The starting design was a 91-residue minibinder that laid its β-sheet against a MoaD/ThiS family protein from Kribbella. All structures and binding effects described here were computed, and none was measured.

Target sequence: MIAVRLPTVLRPFAGGAERVEVEGTTVAEAFAALESPLRRRLTDEQGGLRRHVNIYLRDDNIRDLDGLDTPLADGDELLVLPSVAGG

Starting binder: SIRFPLRAYRGGRLLYVFELEDGTFVGIRVSEDGSKIRVYQYSPDGEVREDTAEEIEEVIEEIDRNFDEEYRDLKEEIRALLERALRRLRQ

The binder's first strand met the target through a backbone hydrogen bond from Tyr9 to target Asp59, with Arg10 forming a salt bridge to target Asp64. Binder Phe4, Leu6, Ala8, Val17 and Phe25 covered a largely hydrophobic target patch that included Pro7, Tyr56, Leu79 and Leu81. Binder Glu19 engaged target Thr8 and Arg11, while binder Arg29 and Tyr42 met the target's C-terminal tail. Each new design was made from the best so far, the template, and compared with it.

The first design changed binder tyrosine 42 to threonine, removing a fourth-strand ring that rested on target Val84. The predicted verdict was an impaired binder. No reliable pose emerged, so lost packing against the tail was only a possible explanation in this background.

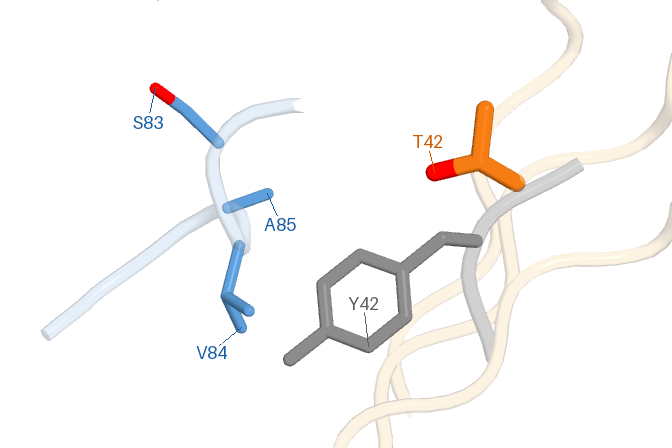
Tyrosine 42 to threonine near target Ser83, Val84 and Ala85, with the old side chain gray, the new one orange and target residues blue. Each close-up shows one of several predicted models, with close polar atoms joined by dashes; the discussion ignores those that don't recur across predictions.

Next, the binder's first strand took leucine 6 to phenylalanine, alanine 8 to asparagine and arginine 10 to lysine. Leu6 had touched target Tyr56 and Leu79, Ala8 target Tyr56 and Asp59, and Arg10 target Asn61, Arg63 and Asp64. Against the template, this variant was predicted to bind more weakly. Its placement was uncertain, and no single substitution could be blamed.

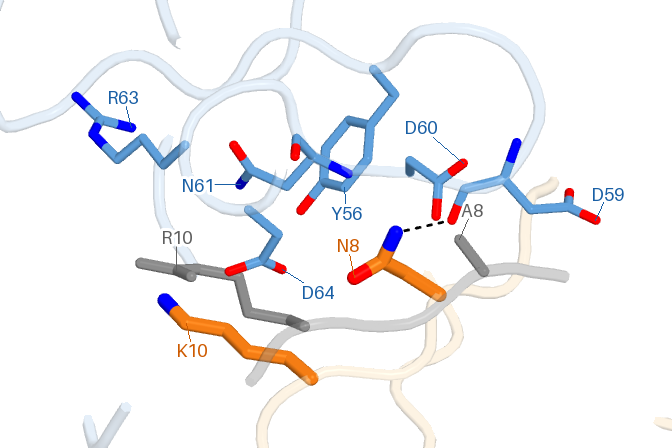
Arginine 10 to lysine and alanine 8 to asparagine, with target Tyr56, Asp59 and Asp64.

Binder phenylalanine 4 to glutamate replaced a loop residue lying against target Arg5 and Leu79. Introducing it decreased the computed affinity. The new contacts could not be assigned, but a carboxylate would presumably cover a leucine poorly, even with an arginine nearby.

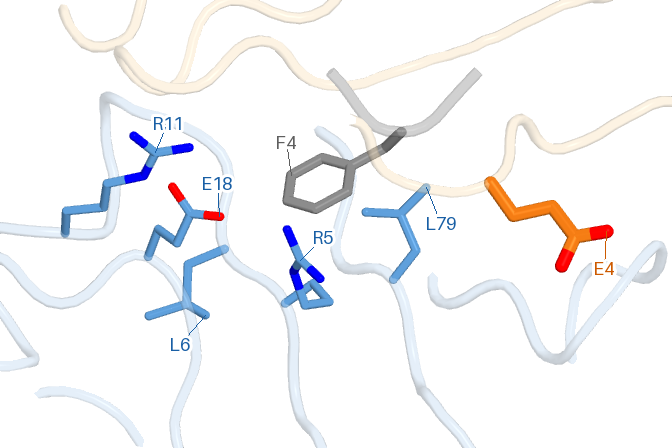
Phenylalanine 4 to glutamate, overlaid on the template's pose, with target Arg5, Arg11 and Leu79.

Tyrosine 9 to glutamate altered the binder residue whose backbone bonded to target Asp59. Following this substitution, the binder was expected to hold less tightly. Its pose was unresolved, though repulsion from target Asp59 and Asp60 was a plausible cause.

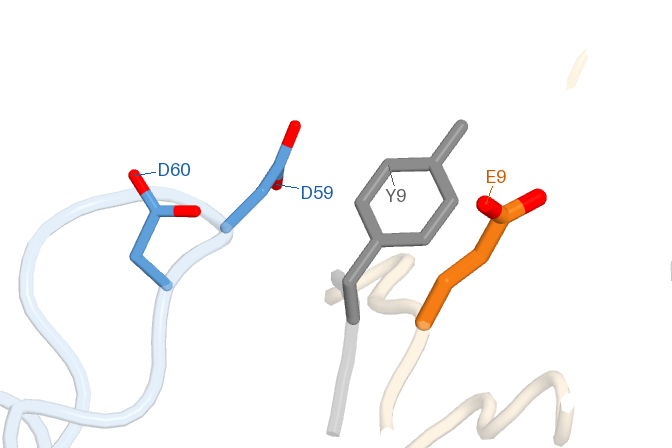
Tyrosine 9 to glutamate beside target Asp59 and Asp60.

Binder tyrosine 42 to histidine exchanged the ring on target Val84 for a smaller, more polar one. The modelled result was a poorer binder. With no dependable placement, the contacts offered no explanation.

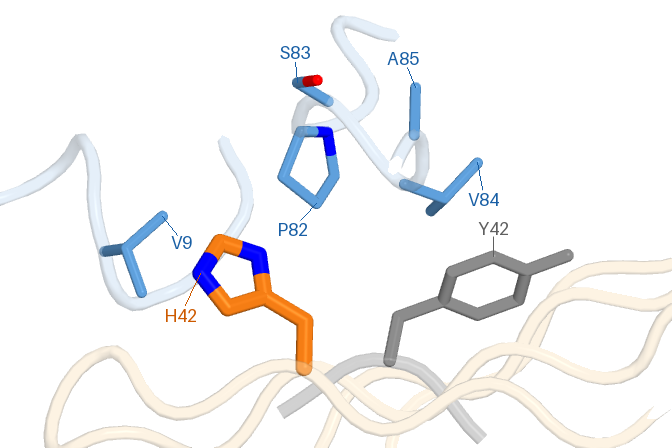
Tyrosine 42 to histidine, with target Val9 and Pro82 through Ala85.

Arginine 7 to phenylalanine changed a first-strand binder residue that only grazed target Asp59. Set beside the template, the variant came out weaker in the prediction. It could not be positioned with confidence, but losing a positive charge near an acidic loop may have mattered.

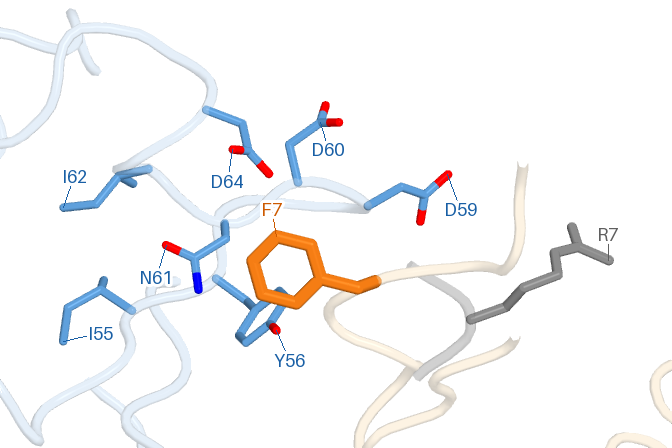
Arginine 7 to phenylalanine, overlaid on the template's pose, with target Tyr56, Asp59 and Asp60.

On the binder's third strand, phenylalanine 25 to tyrosine added a hydroxyl to the ring contacting target Pro7, Leu81 and Pro82. This left the predicted affinity about unchanged, and the template stayed. The geometry was too uncertain to show how the hydroxyl was accommodated.

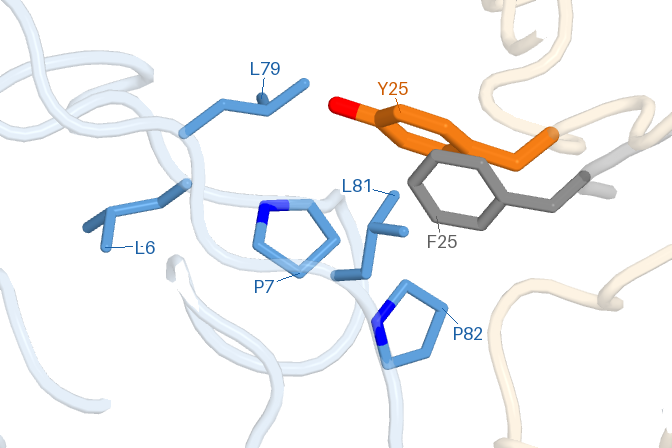
Phenylalanine 25 to tyrosine, with target Pro7, Leu81 and Pro82.

Binder leucine 6 to aspartate put a short acid where the leucine had covered target Tyr56 and Leu79. Afterwards, the computed binding was looser. No trustworthy pose was found; the acid probably suited neither that hydrophobic surface nor nearby target Glu77.

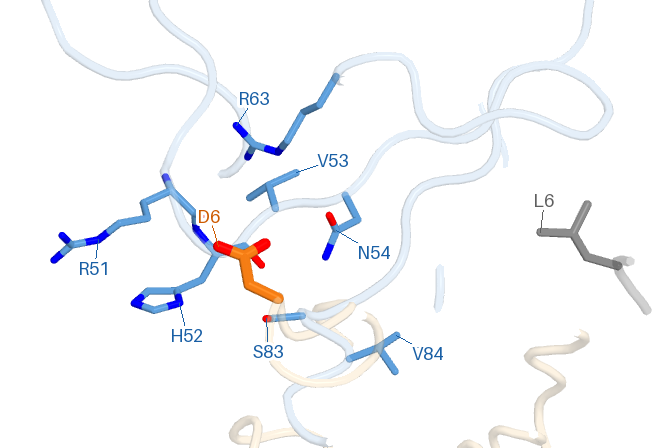
Leucine 6 to aspartate, overlaid on the template's pose, with target Asn54, Arg63 and Val84.

The next design combined binder arginine 3 to glutamate, phenylalanine 4 to glutamate and tyrosine 40 to glutamine. Arg3 had hydrogen-bonded to target Thr8 near the like-charged Arg11, Phe4 had touched target Arg5 and Leu79, and Tyr40 had no consistent contact. The prediction was again an impaired binder, leaving the starting design as template. The pose was unclear, though the Phe4 substitution had already been unfavorable alone.

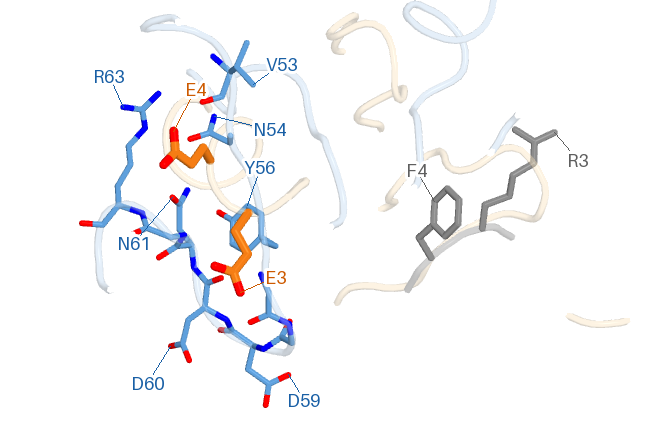
Arginine 3 and phenylalanine 4 each to glutamate, overlaid on the template's pose, with target Tyr56 through Arg63.

Another combination changed binder leucine 6 to arginine, alanine 8 to leucine and glycine 27 to glutamine. Leu6 had lain against target Tyr56 and Leu79, and Ala8 against target Tyr56 and Asp59, while third-strand Gly27 had no lasting partner. Compared with the template, this design was predicted to bind far more tightly, and it became the new template. Arg6 formed a salt bridge with target Glu77, despite lying near target Arg5. Leu8 kept the alanine's partners, and Gln27 brushed target Val84. Elsewhere, binder Tyr9, Tyr42 and Val48 gained packing against target Asp59, Pro82 and Val84, respectively. Charge pairing and fuller coverage of Tyr56 could both have helped, but the contributions were not separated.

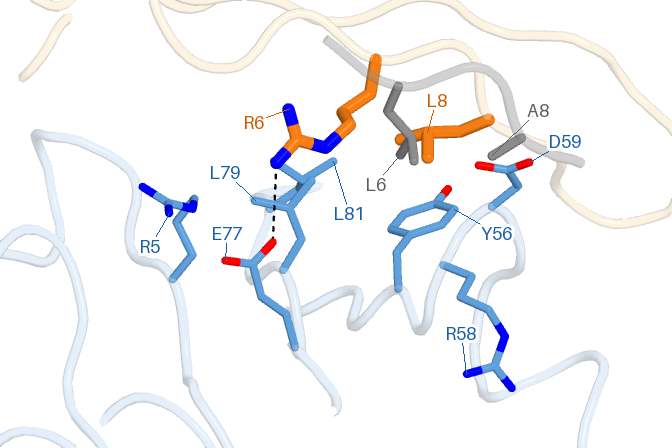
Alanine 8 to leucine and leucine 6 to arginine, with target Arg5, Tyr56, Asp59 and Glu77.

Binder tyrosine 42 to threonine was then made in this template, where the ring lay along target Pro82, Ser83 and Val84. The substitution greatly increased the predicted affinity and was carried forward. Thr42 nestled against target Val9 and Pro82, and binder Gln27 gained a hydrogen bond to the backbone of that proline. Perhaps the smaller side chain let the glutamine settle against the target. That would explain why the same substitution had fared badly when position 27 was glycine, with no side chain to offer.

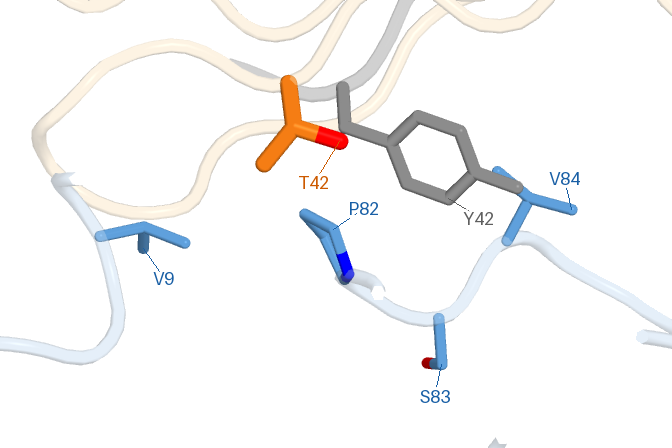
Tyrosine 42 to threonine, with target Val9, Pro82, Ser83 and Val84.

Binder tyrosine 9 to arginine replaced a residue that now leaned on target Asp59 and made backbone bonds with Asp59 and Asn61. Following the change, the binder was expected to hold about as tightly as the template, which was retained. Arg9 preserved the backbone bonds and traded the packing for a salt bridge to target Asp60, apparently an even exchange.

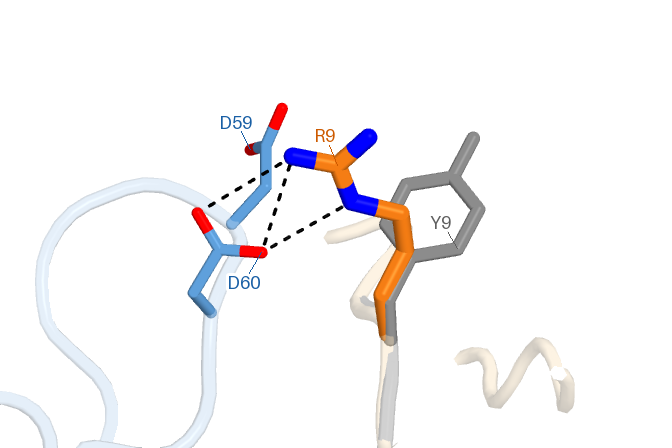
Tyrosine 9 to arginine beside target Asp59 and Asp60.

Binder phenylalanine 25 to leucine substituted a branched aliphatic group for the ring on target Pro7, Leu81 and Pro82. The computed verdict was an improved binder, and this became the template. Leu25 kept the same partners, while binder Arg29 gained a hydrogen bond to the backbone of target Ala85 and binder Thr42 lost its contact with target Pro82. Leucine may have fitted this patch more comfortably than either aromatic ring, allowing a small adjustment along the tail.

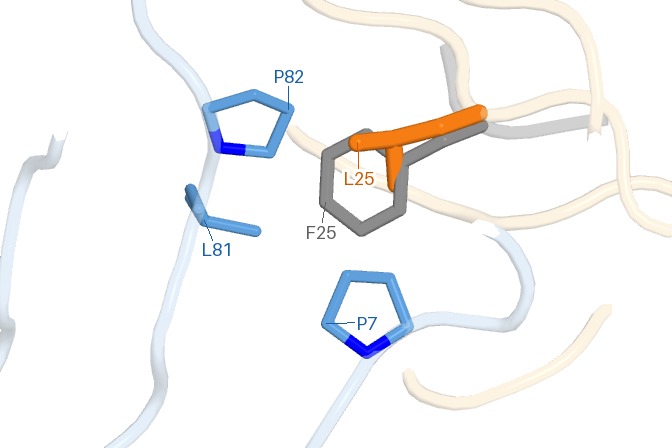
Phenylalanine 25 to leucine, with target Pro7, Leu81 and Pro82.

Binder phenylalanine 4 to glutamine, leucine 8 to asparagine and arginine 29 to proline came together. Phe4 had covered target Pro7 and Leu79, and Leu8 target Tyr56 and Asp59. Third-strand Arg29 had touched target Val84 and Gly87 and bonded to the backbone of Ala85 and Gly86. Relative to the template, predicted binding was far weaker. Gln4 and Pro29 made no stable contacts, and Asn8 retained only Tyr56. Binder Arg6 picked up target Leu79, but binder Arg10 lost its hold on target Arg63 and Asp64, including the salt bridge. Putting polar amides in place of hydrophobic side chains was a likely cost, although this design could not apportion it.

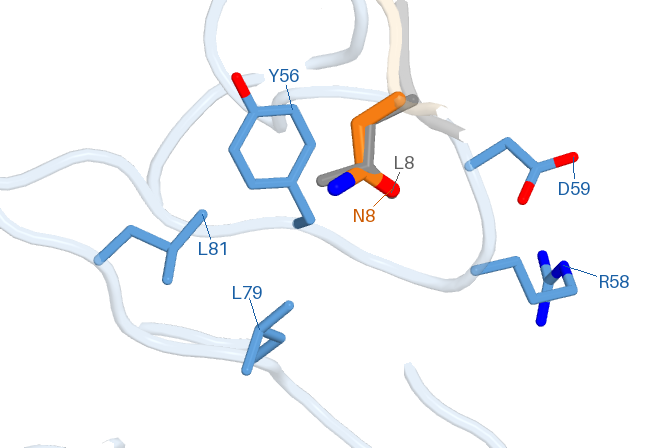
Leucine 8 to asparagine, with target Tyr56, Asp59, Leu79 and Leu81.

Arginine 29 to proline was also made alone, removing the binder side chain that spanned target Val84 to Gly87. It left the modelled affinity essentially unchanged and was not kept. Pro29 touched target Gly86, the arginine's hydrogen bonds disappeared, and binder Val48 lost contact with target Val84. Bonds to this presumably mobile tip seemed worth little, which pointed toward positions 4 and 8 as the source of the preceding loss.

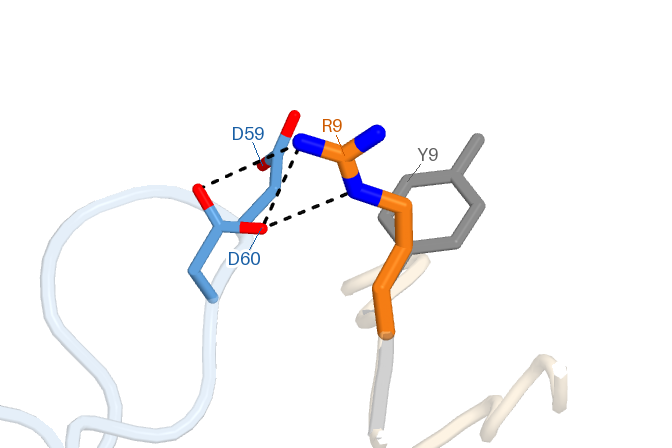
Tyrosine 9 to arginine, with target Asp59 and Asp60.

Between those two designs, binder tyrosine 9 to arginine had been repeated on the Leu25 template, again replacing the ring on target Asp59. Predicted binding stayed about level, and the tyrosine remained. The backbone bonds persisted and the salt bridge to target Asp60 returned, while binder Arg29 slipped off target Gly87.

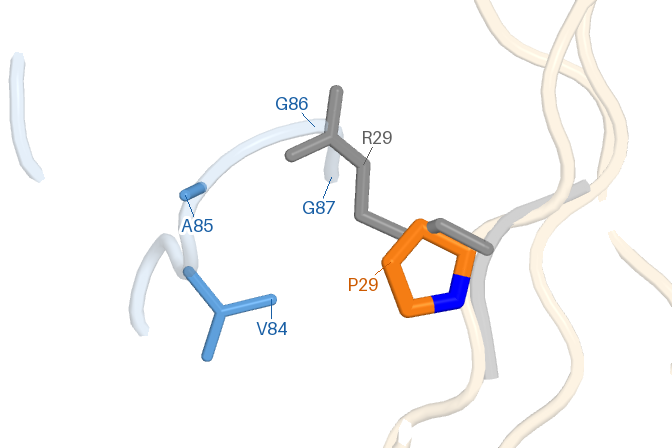
Arginine 29 to proline, with target Val84 through Gly87.

Binder tyrosine 9 to arginine was then joined by isoleucine 63 to valine and arginine 88 to leucine. Tyr9 had engaged target Asp59 and Asn61, whereas the other two sat in helices without regular target contact. The predicted verdict was an equivalent binder, so the template stood. Arg9 again paired with target Asp60, binder Arg29 lost target Gly87, and the helical positions stayed out of the interface, probably explaining their lack of effect.

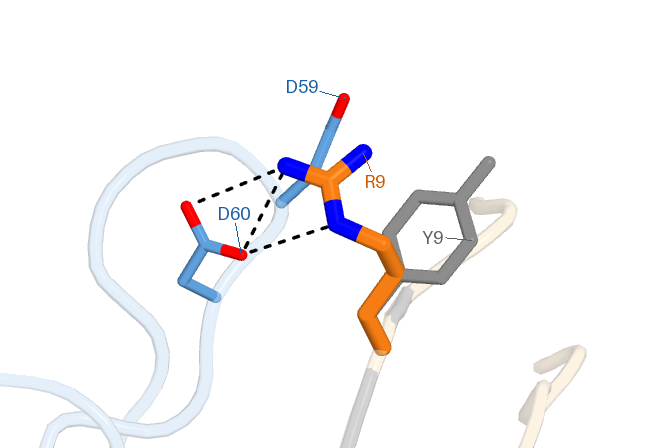
Tyrosine 9 to arginine near target Asp59 and Asp60.

The best design overall carried Arg6, Leu8, Leu25, Gln27 and Thr42. It had a confidently modelled interface and was predicted to bind far better than the start.

Its sequence: SIRFPRRLYRGGRLLYVFELEDGTLVQIRVSEDGSKIRVYQTSPDGEVREDTAEEIEEVIEEIDRNFDEEYRDLKEEIRALLERALRRLRQ

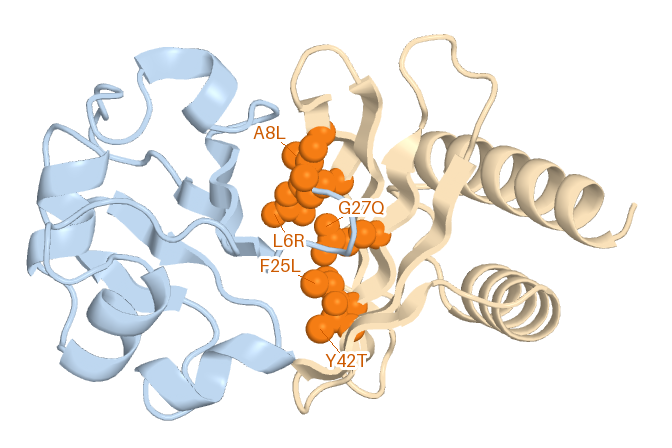
The whole final complex, with the target pale blue, the binder pale orange and side chains that differ from the start as orange spheres.

For this target, the predictions favored a hydrophobic center, with binder Phe4, Leu8, Val17 and Leu25 covering target Pro7, Tyr56, Leu79 and Leu81. Around it they favored complementary charges: binder Arg6, Arg10 and Glu19 facing target Glu77, Asp64 and Arg11, respectively. Binder position 9 supplied backbone pairing with target Asp59 and Asn61, and accepted tyrosine or arginine. At the base of the target's tail, a small threonine at binder position 42 was preferred in the background where Gln27 could reach the backbone of target Pro82, while hydrogen bonds to the tip appeared dispensable. The predictions argued against acids at binder positions 4, 6 and 9, phenylalanine in place of Arg7 and, less certainly, polar amides at positions 4 and 8.